The chemical problem at this site is a mixed surface: helices bearing leucines, valine, phenylalanine and methionine lie among arginines, lysines, glutamines and a glycine-containing loop. A binder has to cover greasy side chains without stranding polar groups away from water. The target is a UBN2_3 domain-containing protein from rosids, possibly just one domain of it.

Target sequence: MEPASFNAFALGNGCVKFNGLNYADWSEQIQFQLGVLELDLAIIMDNEPTITKTSSEADKTLYEAWERSNRLSLSLMKMSISDNVKPSMPKTNNAREFMRMIKEYSQSDITDKSVVGNL

Starting 63-residue minibinder: MRRRRRDDWDDDDDDDDLDDLEELLALIDRAIFRLLNGDDSNGGGRDIIRFLVSFYFQFVDKF

Folding the sequences together gives this model.
């Protein structure tokens, strides 16, 4: 009763995991998911909001929203990484930087990574 | 009156990861509920609901 196409349907239609090569599809789905969950603030903003002792309550609210967006979007992105590439993923606490580094990973020369057997 | 361990910051690293995952799961659950209750005829909402449900169960399965 459980054909392989059912499992692929559940994962392929509802969740795209980054496999090392599919950044375009992965990032498109990530951005869509973050928008629906209202967690895309840290991706949209160029920089982390600055806050000081004289910041207004509105500025503090913006910082808190950004910090939550940054923290939770990272969690979503990390859960959307295939197990076989997880060890190679970037170690950053910034969600926008994480996406950038995954894009760079997907564009890197795979030949360097696949030569291990000849060494 | 609290008898916490020692300092909160000693436990924060472990708690942060689990808290983040639980908070994310709660957000996904609420987003599904909102789309089902207030949904209109834009087809993107249904695709998002299917994704969120699938992701939710993948999450719970890893537990």
């Amino acid at each position: 009763m459980e054909p392989a196409s059912f499992n692929a349907f559940a994962l392929g239609n509802g969740c795209v995991k980054f496999n090392g090569l599919n950044y375009a599809d992965w990032s498109e789905q990530i951005q869509f998911q973050l928008g629906v969950l209202e967690l895309d603030l840290a991706i949209i903003m160029d920089n982390e909001p600055t806050i000081t002792k004289t910041s207004s309550e509105a500025d503090k609210t913006l910082y808190e929203a950004w910090e939550r967006s940054n923290r939770l979007s990272l969690s979503l992105m990390k859960m959307s990484i295939s197990d076989n590439v997880k060890p190679s993923m970037p170690k950053t606490n910034n969600a926008r930087e994480f996406m950038r580094m995954i894009k760079e990973y997907s564009q890197s020369d795979i030949t360097d990574k696949s030569v291990v057997g000849n060494l | 009156m609290r008898r916490r361990r020692r300092d909160d910051w000693d436990d924060d690293d472990d708690d942060d990861d689990l808290d983040d995952l639980e908070e994310l799961l709660a957000l996904i659950d609420r987003a599904i509920f909102r789309l089902l209750n207030g949904d209109d005829s834009n087809g993107g909402g249904r695709d998002i609901i299917r994704f969120l449900v699938s992701f939710y169960f993948q999450f719970v399965d890893k537990f």

Every structure and outcome here comes from prediction, with nothing measured at the bench. Mutations are always in the binder, and each mutant is made from, and compared with, the best design so far, the incumbent. The first incumbent is the starting design, which the model cannot place on the target with confidence.

## Mutant 1: position 7

Proline in place of Asp7 leaves the ranking about the same. Proline removes a charge and stiffens this loop, but neither version has a reliable pose, so there are no contacts to interpret. The starting design stays.

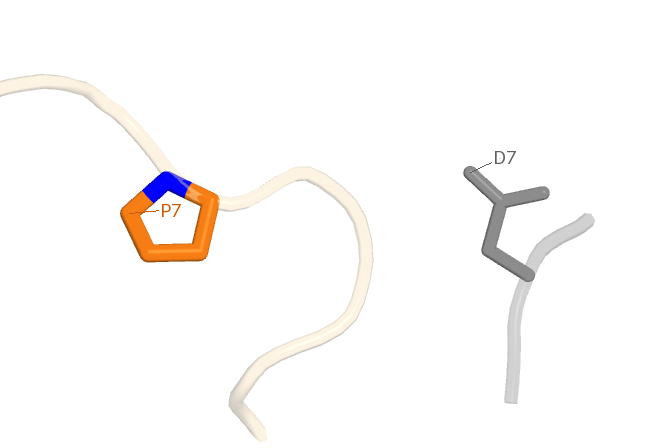
Proline in place of Asp7, with the old binder laid onto the new pose, the old side chain gray and the new one orange; target residues, blue in these close-ups, are too distant to be drawn. Each close-up shows one of several predicted models, with close polar atoms joined by dashes; the discussion ignores those that don't recur across predictions.

## Mutant 2: position 62

With serine in place of Lys62, the design is about as likely to bind as before, by the model. Trimming this charged side chain in the terminal loop still leaves the placement uncertain, and the mutation is dropped.

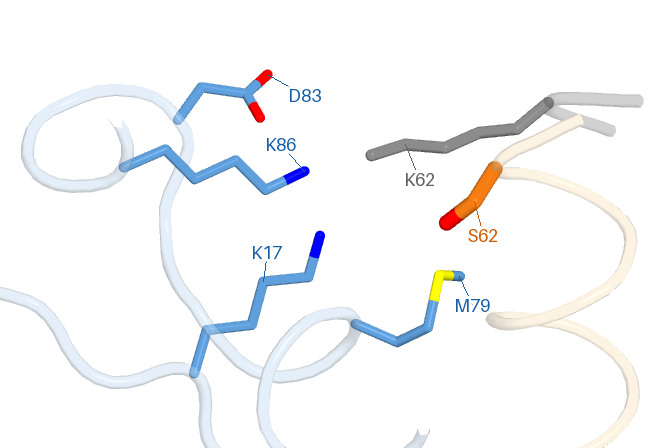
Serine in place of Lys62, with target Lys17, Met79, Asp83 and Lys86.

## Mutant 3: positions 31 and 59

Valine in place of both Ala31 and Phe59 ranks better. A credible pose now appears, with Val31 on helix 2 against target Leu37 and Val59 on helix 3 against target Met79. Compact hydrophobic side chains plausibly suit these greasy partners, though the credit cannot be divided. This becomes the incumbent.

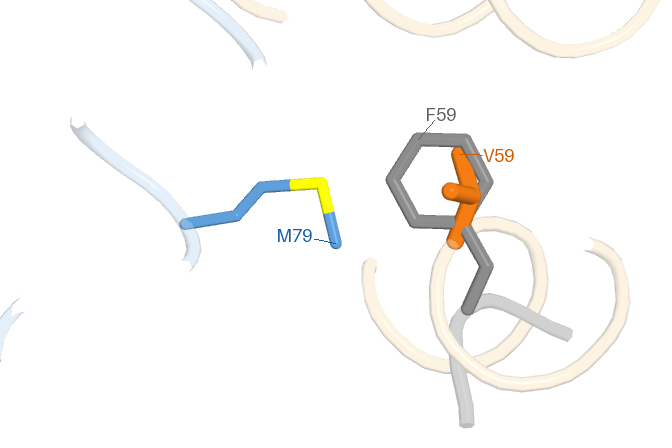
Valine in place of Phe59, with target Met79.

## Mutant 4: position 23

Phenylalanine in place of Glu23 ranks far worse. The glutamate, on helix 2, forms salt bridges with target Arg68 and Arg71 while resting against Leu72. A phenyl ring could cover leucine but cannot balance the arginines' charge, which probably explains why the pose becomes unreliable. Glu23 stays.

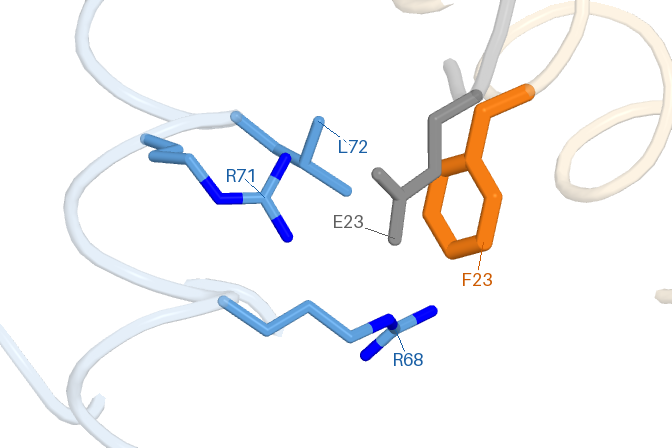
Phenylalanine in place of Glu23, laid onto the earlier pose, with target Arg68, Arg71 and Leu72.

## Mutant 5: positions 27 and 47

Tyrosine in place of Leu27, with asparagine in place of Asp47, ranks about level. On helix 2, Tyr27 keeps the leucine's packing against target Leu37 and Leu39 and adds a hydrogen bond to the Leu37 backbone. Position 47 only grazes the target either way.

Elsewhere, binder Leu52, Phe55 and Lys62 gain contacts, but Glu23 loses its salt bridge to target Arg68. The gains and loss may cancel, and neither mutation is kept.

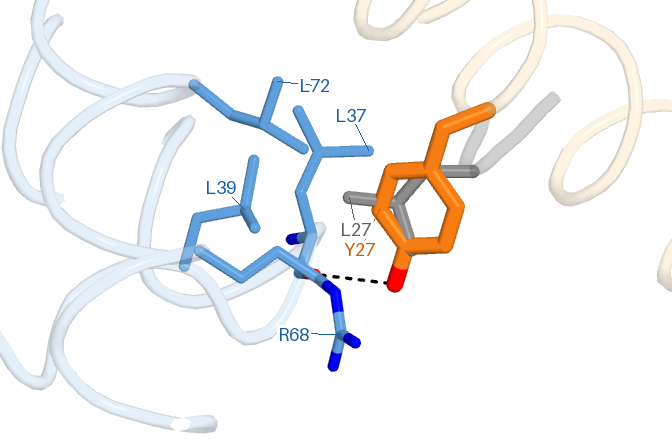
Tyrosine in place of Leu27, with target Leu37, Leu39, Arg68 and Leu72.

## Mutant 6: positions 20, 45 and 58

Asparagine in place of Asp20, threonine in place of Gly45 and asparagine in place of Gln58 make binding more likely, by the model. Position 20 trades a salt bridge with target Arg71 for a hydrogen bond, so a charge is apparently dispensable there. Position 45 has no consistent contact before or after.

Asn58 gives up the glutamine's packing on target Cys15 and Met79 and only brushes Cys15 and Lys17, while binder Phe51 gains contact with target Gln29. No single cause stands out, and all three carry forward.

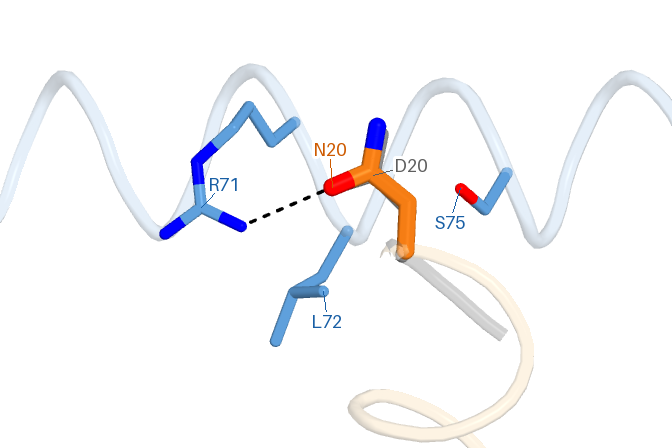
Asparagine in place of Asp20, with target Arg71, Leu72 and Ser75.

## Mutant 7: positions 23 and 24

Lysine in place of Glu23 plus tyrosine in place of Leu24 ranks far worse, leaving no dependable pose. Lysine brings a positive charge to the target's arginines, and tyrosine may be too bulky where leucine nestles against target Leu72, Ser75 and Leu76. Either could be responsible, and both are discarded.

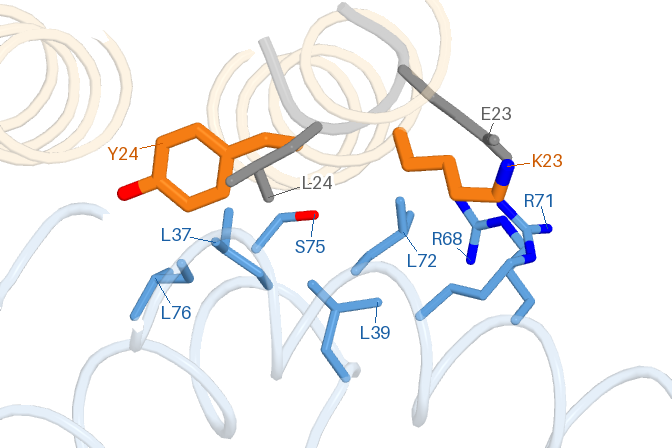
Tyrosine in place of Leu24 and lysine in place of Glu23, laid onto the earlier pose, with target Arg68, Arg71, Leu72, Ser75 and Leu76.

## Mutant 8: positions 20 and 23

Given tyrosine in place of Asn20 and phenylalanine in place of Glu23, the design is much less likely to bind, by the model. Both original residues engage target Arg71, and without them the placement is uncertain. Phe23 was already damaging alone, so this says little about Tyr20. The incumbent holds.

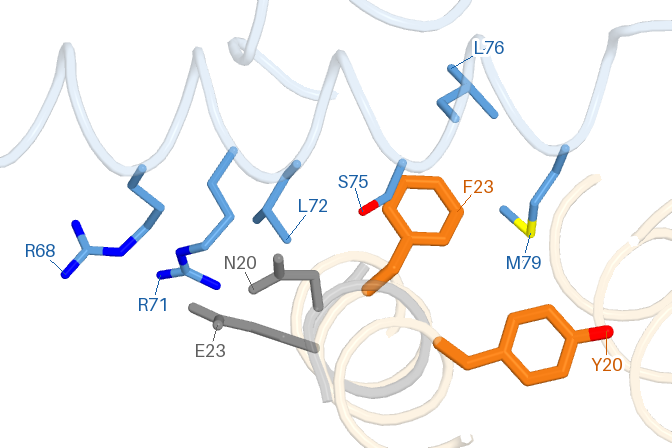
Phenylalanine in place of Glu23 and tyrosine in place of Asn20, with target Arg68, Arg71, Leu72 and Ser75.

## Mutant 9: position 27

Methionine in place of Leu27 ranks worse. Both side chains lie against target Leu39, so the contacts do not explain the drop. Methionine's flexibility may cost something without reaching a new partner. Leucine stays.

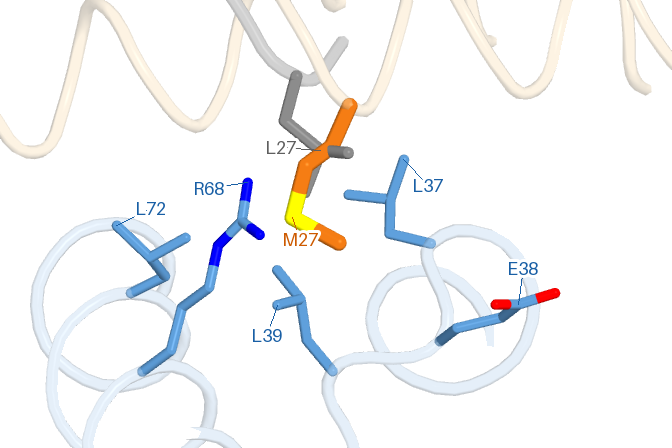
Methionine in place of Leu27, with target Leu37, Glu38 and Leu39.

## Mutant 10: position 21

Isoleucine in place of Leu21 ranks better and is adopted. This helix 2 position touches target Met79 in both versions. Moving the branch closer to the backbone might refine the fit, but the unchanged contact leaves that a guess.

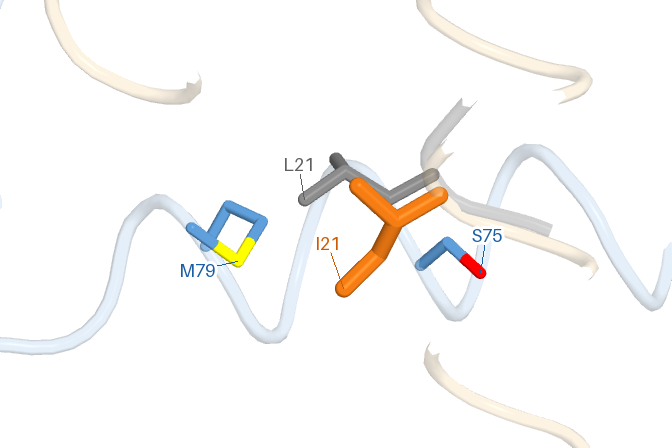
Isoleucine in place of Leu21, with target Ser75 and Met79.

## Mutant 11: positions 48, 51 and 55

Tyrosine in place of Ile48, serine in place of Phe51 and histidine in place of Phe55 rank far worse, and the model can no longer settle on a pose. These positions line one face of helix 3. In the incumbent, Ile48 covers target Phe32 and Val36, Phe51 spans Gly14, Gln29, Phe32 and Gln33, and Phe55 meets Leu76. Making that whole face more polar probably spoils its packing. None is kept.

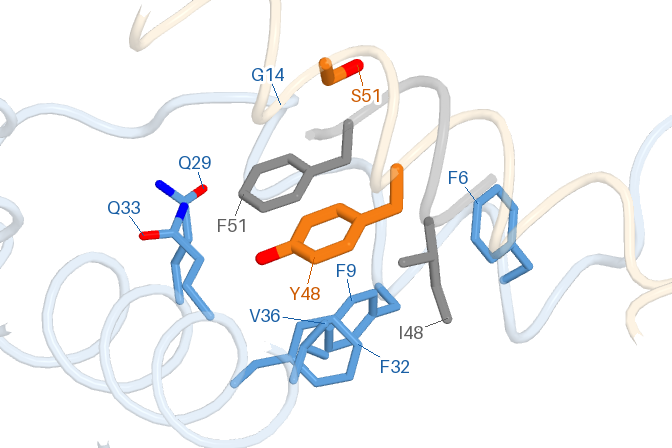
Serine in place of Phe51 and tyrosine in place of Ile48, with target Gly14, Gln29, Phe32, Gln33 and Val36.

## Mutant 12: positions 37 and 48

Aspartate in place of Asn37, with methionine in place of Ile48, makes binding less likely, by the model. Binder position 37, on helix 2, has no lasting target contact in either form. Met48 retains target Val36 but loses Phe32, a plausible cost in hydrophobic coverage. The pair is rejected.

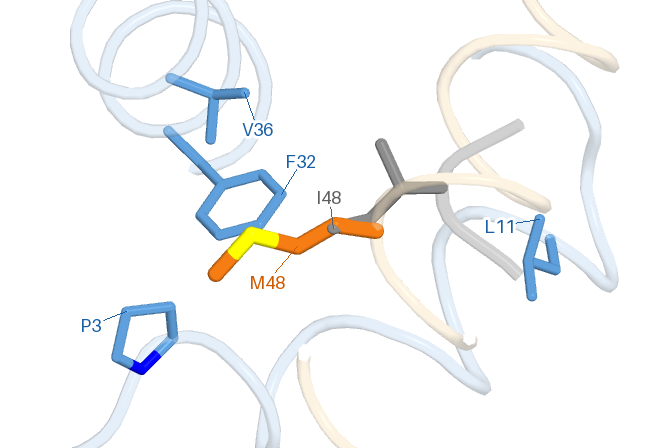
Methionine in place of Ile48, with target Pro3, Leu11, Phe32 and Val36.

## Mutant 13: positions 23, 58 and 62

Methionine in place of Glu23, with leucine in place of both Asn58 and Lys62, ranks far worse and cannot be placed reliably. Glu23's salt bridges go, as does that of Lys62 with target Asp83. Asn58 has only glancing contacts to lose. Removing Lys62 might ease repulsion from target Lys17 and Lys86, but any benefit is swamped. Given the earlier results, Glu23 is the main suspect, and the incumbent remains.

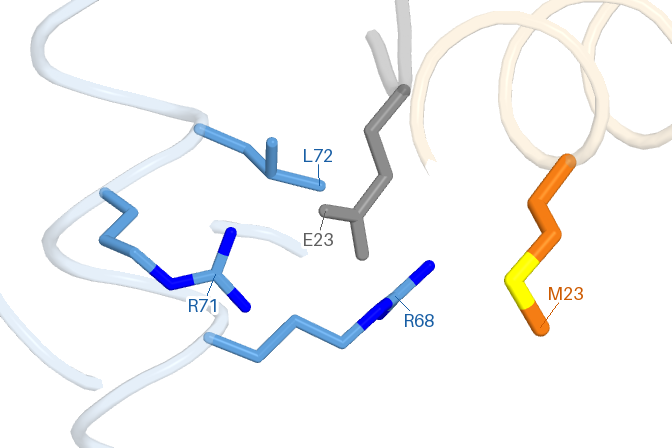
Methionine in place of Glu23, laid onto the earlier pose, with target Arg68, Arg71 and Leu72.

## Mutant 14: position 48

On its own, methionine in place of Ile48 ranks worse. Again target Val36 stays covered while the Phe32 contact is lost. In this background, then, the methionine is enough to lower the ranking without Asp37, and isoleucine stays.

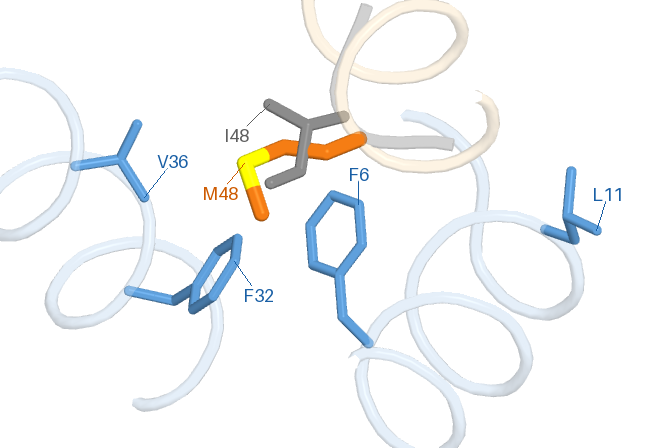
Methionine in place of Ile48, with target Phe6, Leu11, Phe32 and Val36.

## Mutant 15: positions 27 and 51

Alanine in place of Leu27 and tyrosine in place of Phe51 give a design more likely to bind, by the model. Ala27 leaves target Leu39 and only skims Leu37. Tyr51 keeps the ring's contacts with target Gly14, Phe32 and Gln33, exchanges Gln29 for Leu11, and hydrogen-bonds to Gln33. A ring with a hydroxyl seems well suited to this partly polar spot.

Binder Asn20 also gains target Leu72 and a hydrogen bond to Ser75, and binder Ser54 bonds to the target's Asn13 backbone, while binder Asp17 loses a salt bridge to target Lys78. Neither mutation is isolated, and both are kept.

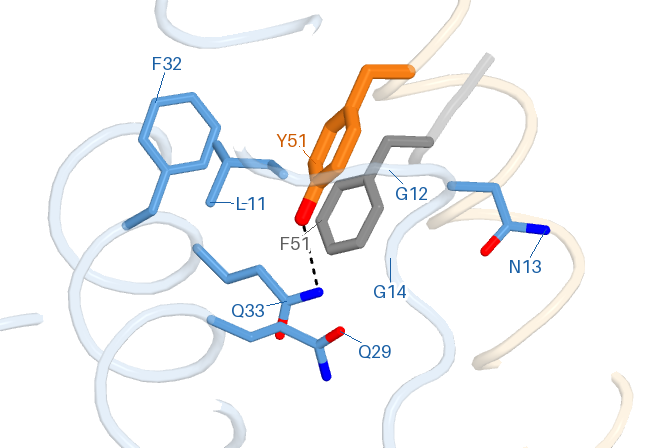
Tyrosine in place of Phe51, with target Leu11, Gly14, Gln29, Phe32 and Gln33.

## Mutant 16: positions 39, 42 and 48

Glycine in place of Asp39, serine in place of Asn42 and methionine in place of Ile48 rank better. The first two sit in a binder loop with no persistent target contact. In this incumbent Ile48 has none either, whereas Met48 reaches target Phe6, Phe32 and Val36.

Methionine lost Phe32 in the earlier background and gains it here, so its value appears to depend on its surroundings. Tyr51 or the altered loop may position it differently. All three carry forward.

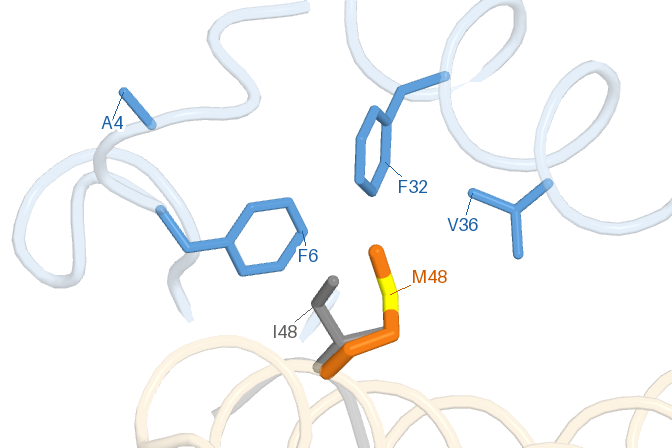
Methionine in place of Ile48, with target Ala4, Phe6, Phe32 and Val36.

## Mutant 17: positions 24, 55 and 63

Glutamine in place of Leu24, methionine in place of Phe55 and threonine in place of Phe63 leave the design far less likely to bind, by the model. All three original side chains converge on target Leu76. Phe55 also covers target Gln33 and Leu37, and the terminal Phe63 touches Cys15, Lys17, Met79 and Ser80. Dismantling this hydrophobic cluster probably explains why no firm pose survives. The mutant is set aside.

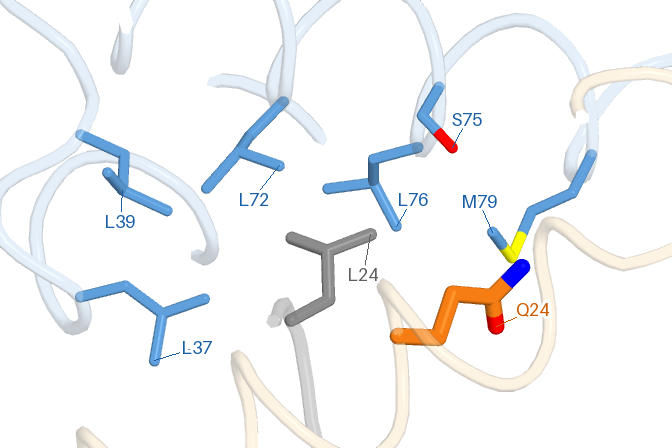
Glutamine in place of Leu24, laid onto the earlier pose, with target Leu72, Ser75, Leu76 and Met79.

## Mutant 18: positions 11, 51 and 58

Glutamate in place of Asp11, tryptophan in place of Tyr51 and glycine in place of Asn58 rank far worse. Position 11, on helix 1, makes no regular contact either way. The pose shifts: Trp51 touches target Phe32, Gln33 and Val36 but loses Leu11, Gly14 and the hydrogen bond to Gln33.

Asn58 by now bonds to the target's Gly14 backbone and lies against Cys15, and glycine does neither. Both changes plausibly loosen the hold on that loop, despite a new contact between binder Lys62 and target Met79. Nothing is kept.

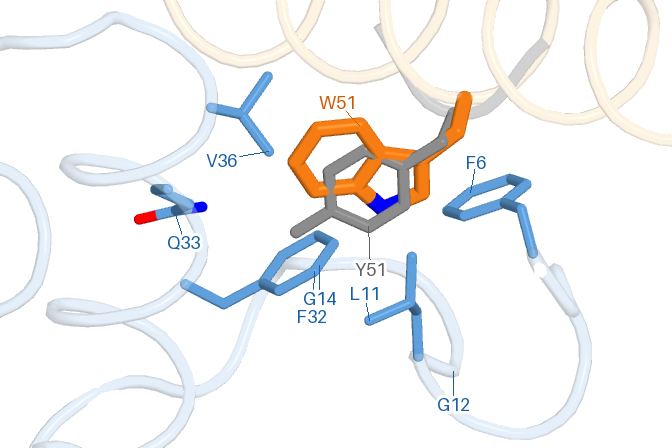
Tryptophan in place of Tyr51, with target Leu11, Gly14, Phe32, Gln33 and Val36.

## Mutant 19: positions 12 and 24

Glycine in place of Asp12, with glutamate in place of Leu24, ranks far worse and has no trustworthy pose. Asp12 makes no stable target contact, although glycine could weaken helix 1. The likelier cause is a carboxylate placed where leucine meets target Leu72, Ser75 and Leu76, since burying an unpaired charge is costly. The incumbent stands.

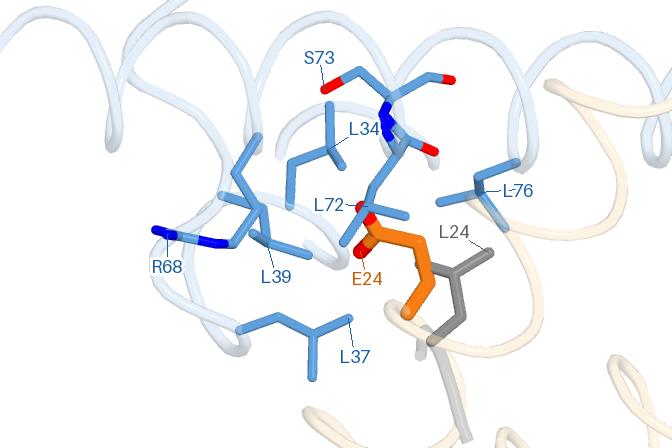
Glutamate in place of Leu24, laid onto the earlier pose, with target Leu37, Leu39, Leu72 and Leu76.

## The resulting design

Mutant 16 is the best overall, ranking far better than the start, with a confidently predicted interface. It carries the mutations of mutants 3, 6, 10, 15 and 16.

Final sequence: MRRRRRDDWDDDDDDDDLDNIEELLAAIDRVIFRLLNGGDSSGGTRDMIRYLVSFYFNVVDKF

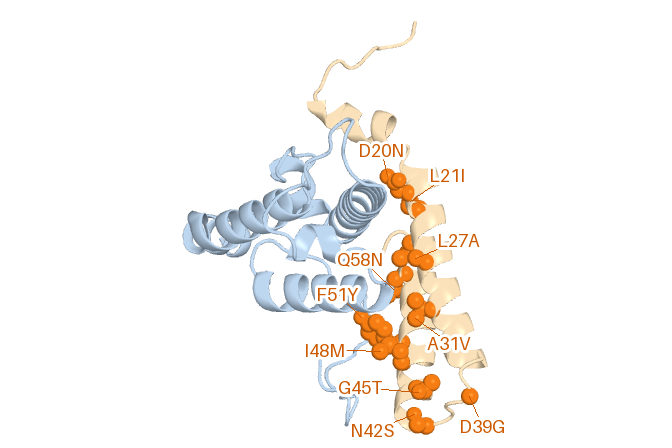
The whole final complex, with the target pale blue, the binder pale orange and side chains that differ from the start as orange spheres.

## What this target wants

The predictions favor a hydrophobic center built from binder helices 2 and 3 and the tail. Leu24, Phe55 and Phe63 surround target Leu76, Ile28 and Leu52 cover target Leu37 and Val36 respectively, and Val59 meets target Met79. Methionine at 48 reaches target Phe6, Phe32 and Val36, but is favored only in the later background.

Around that center, they favor matched polar groups: glutamate at 23 and asparagine at 20 for target Arg71, tyrosine at 51 for target Gln33, and asparagine at 58 for the target's Gly14 backbone.

The clearest thing to avoid is replacing Glu23, since every mutant that does so ranks far worse. The predictions also disfavor polar or charged residues at 24, stripping the rings from 55 and 63, and serine or tryptophan at 51, though those changes were tested only alongside others.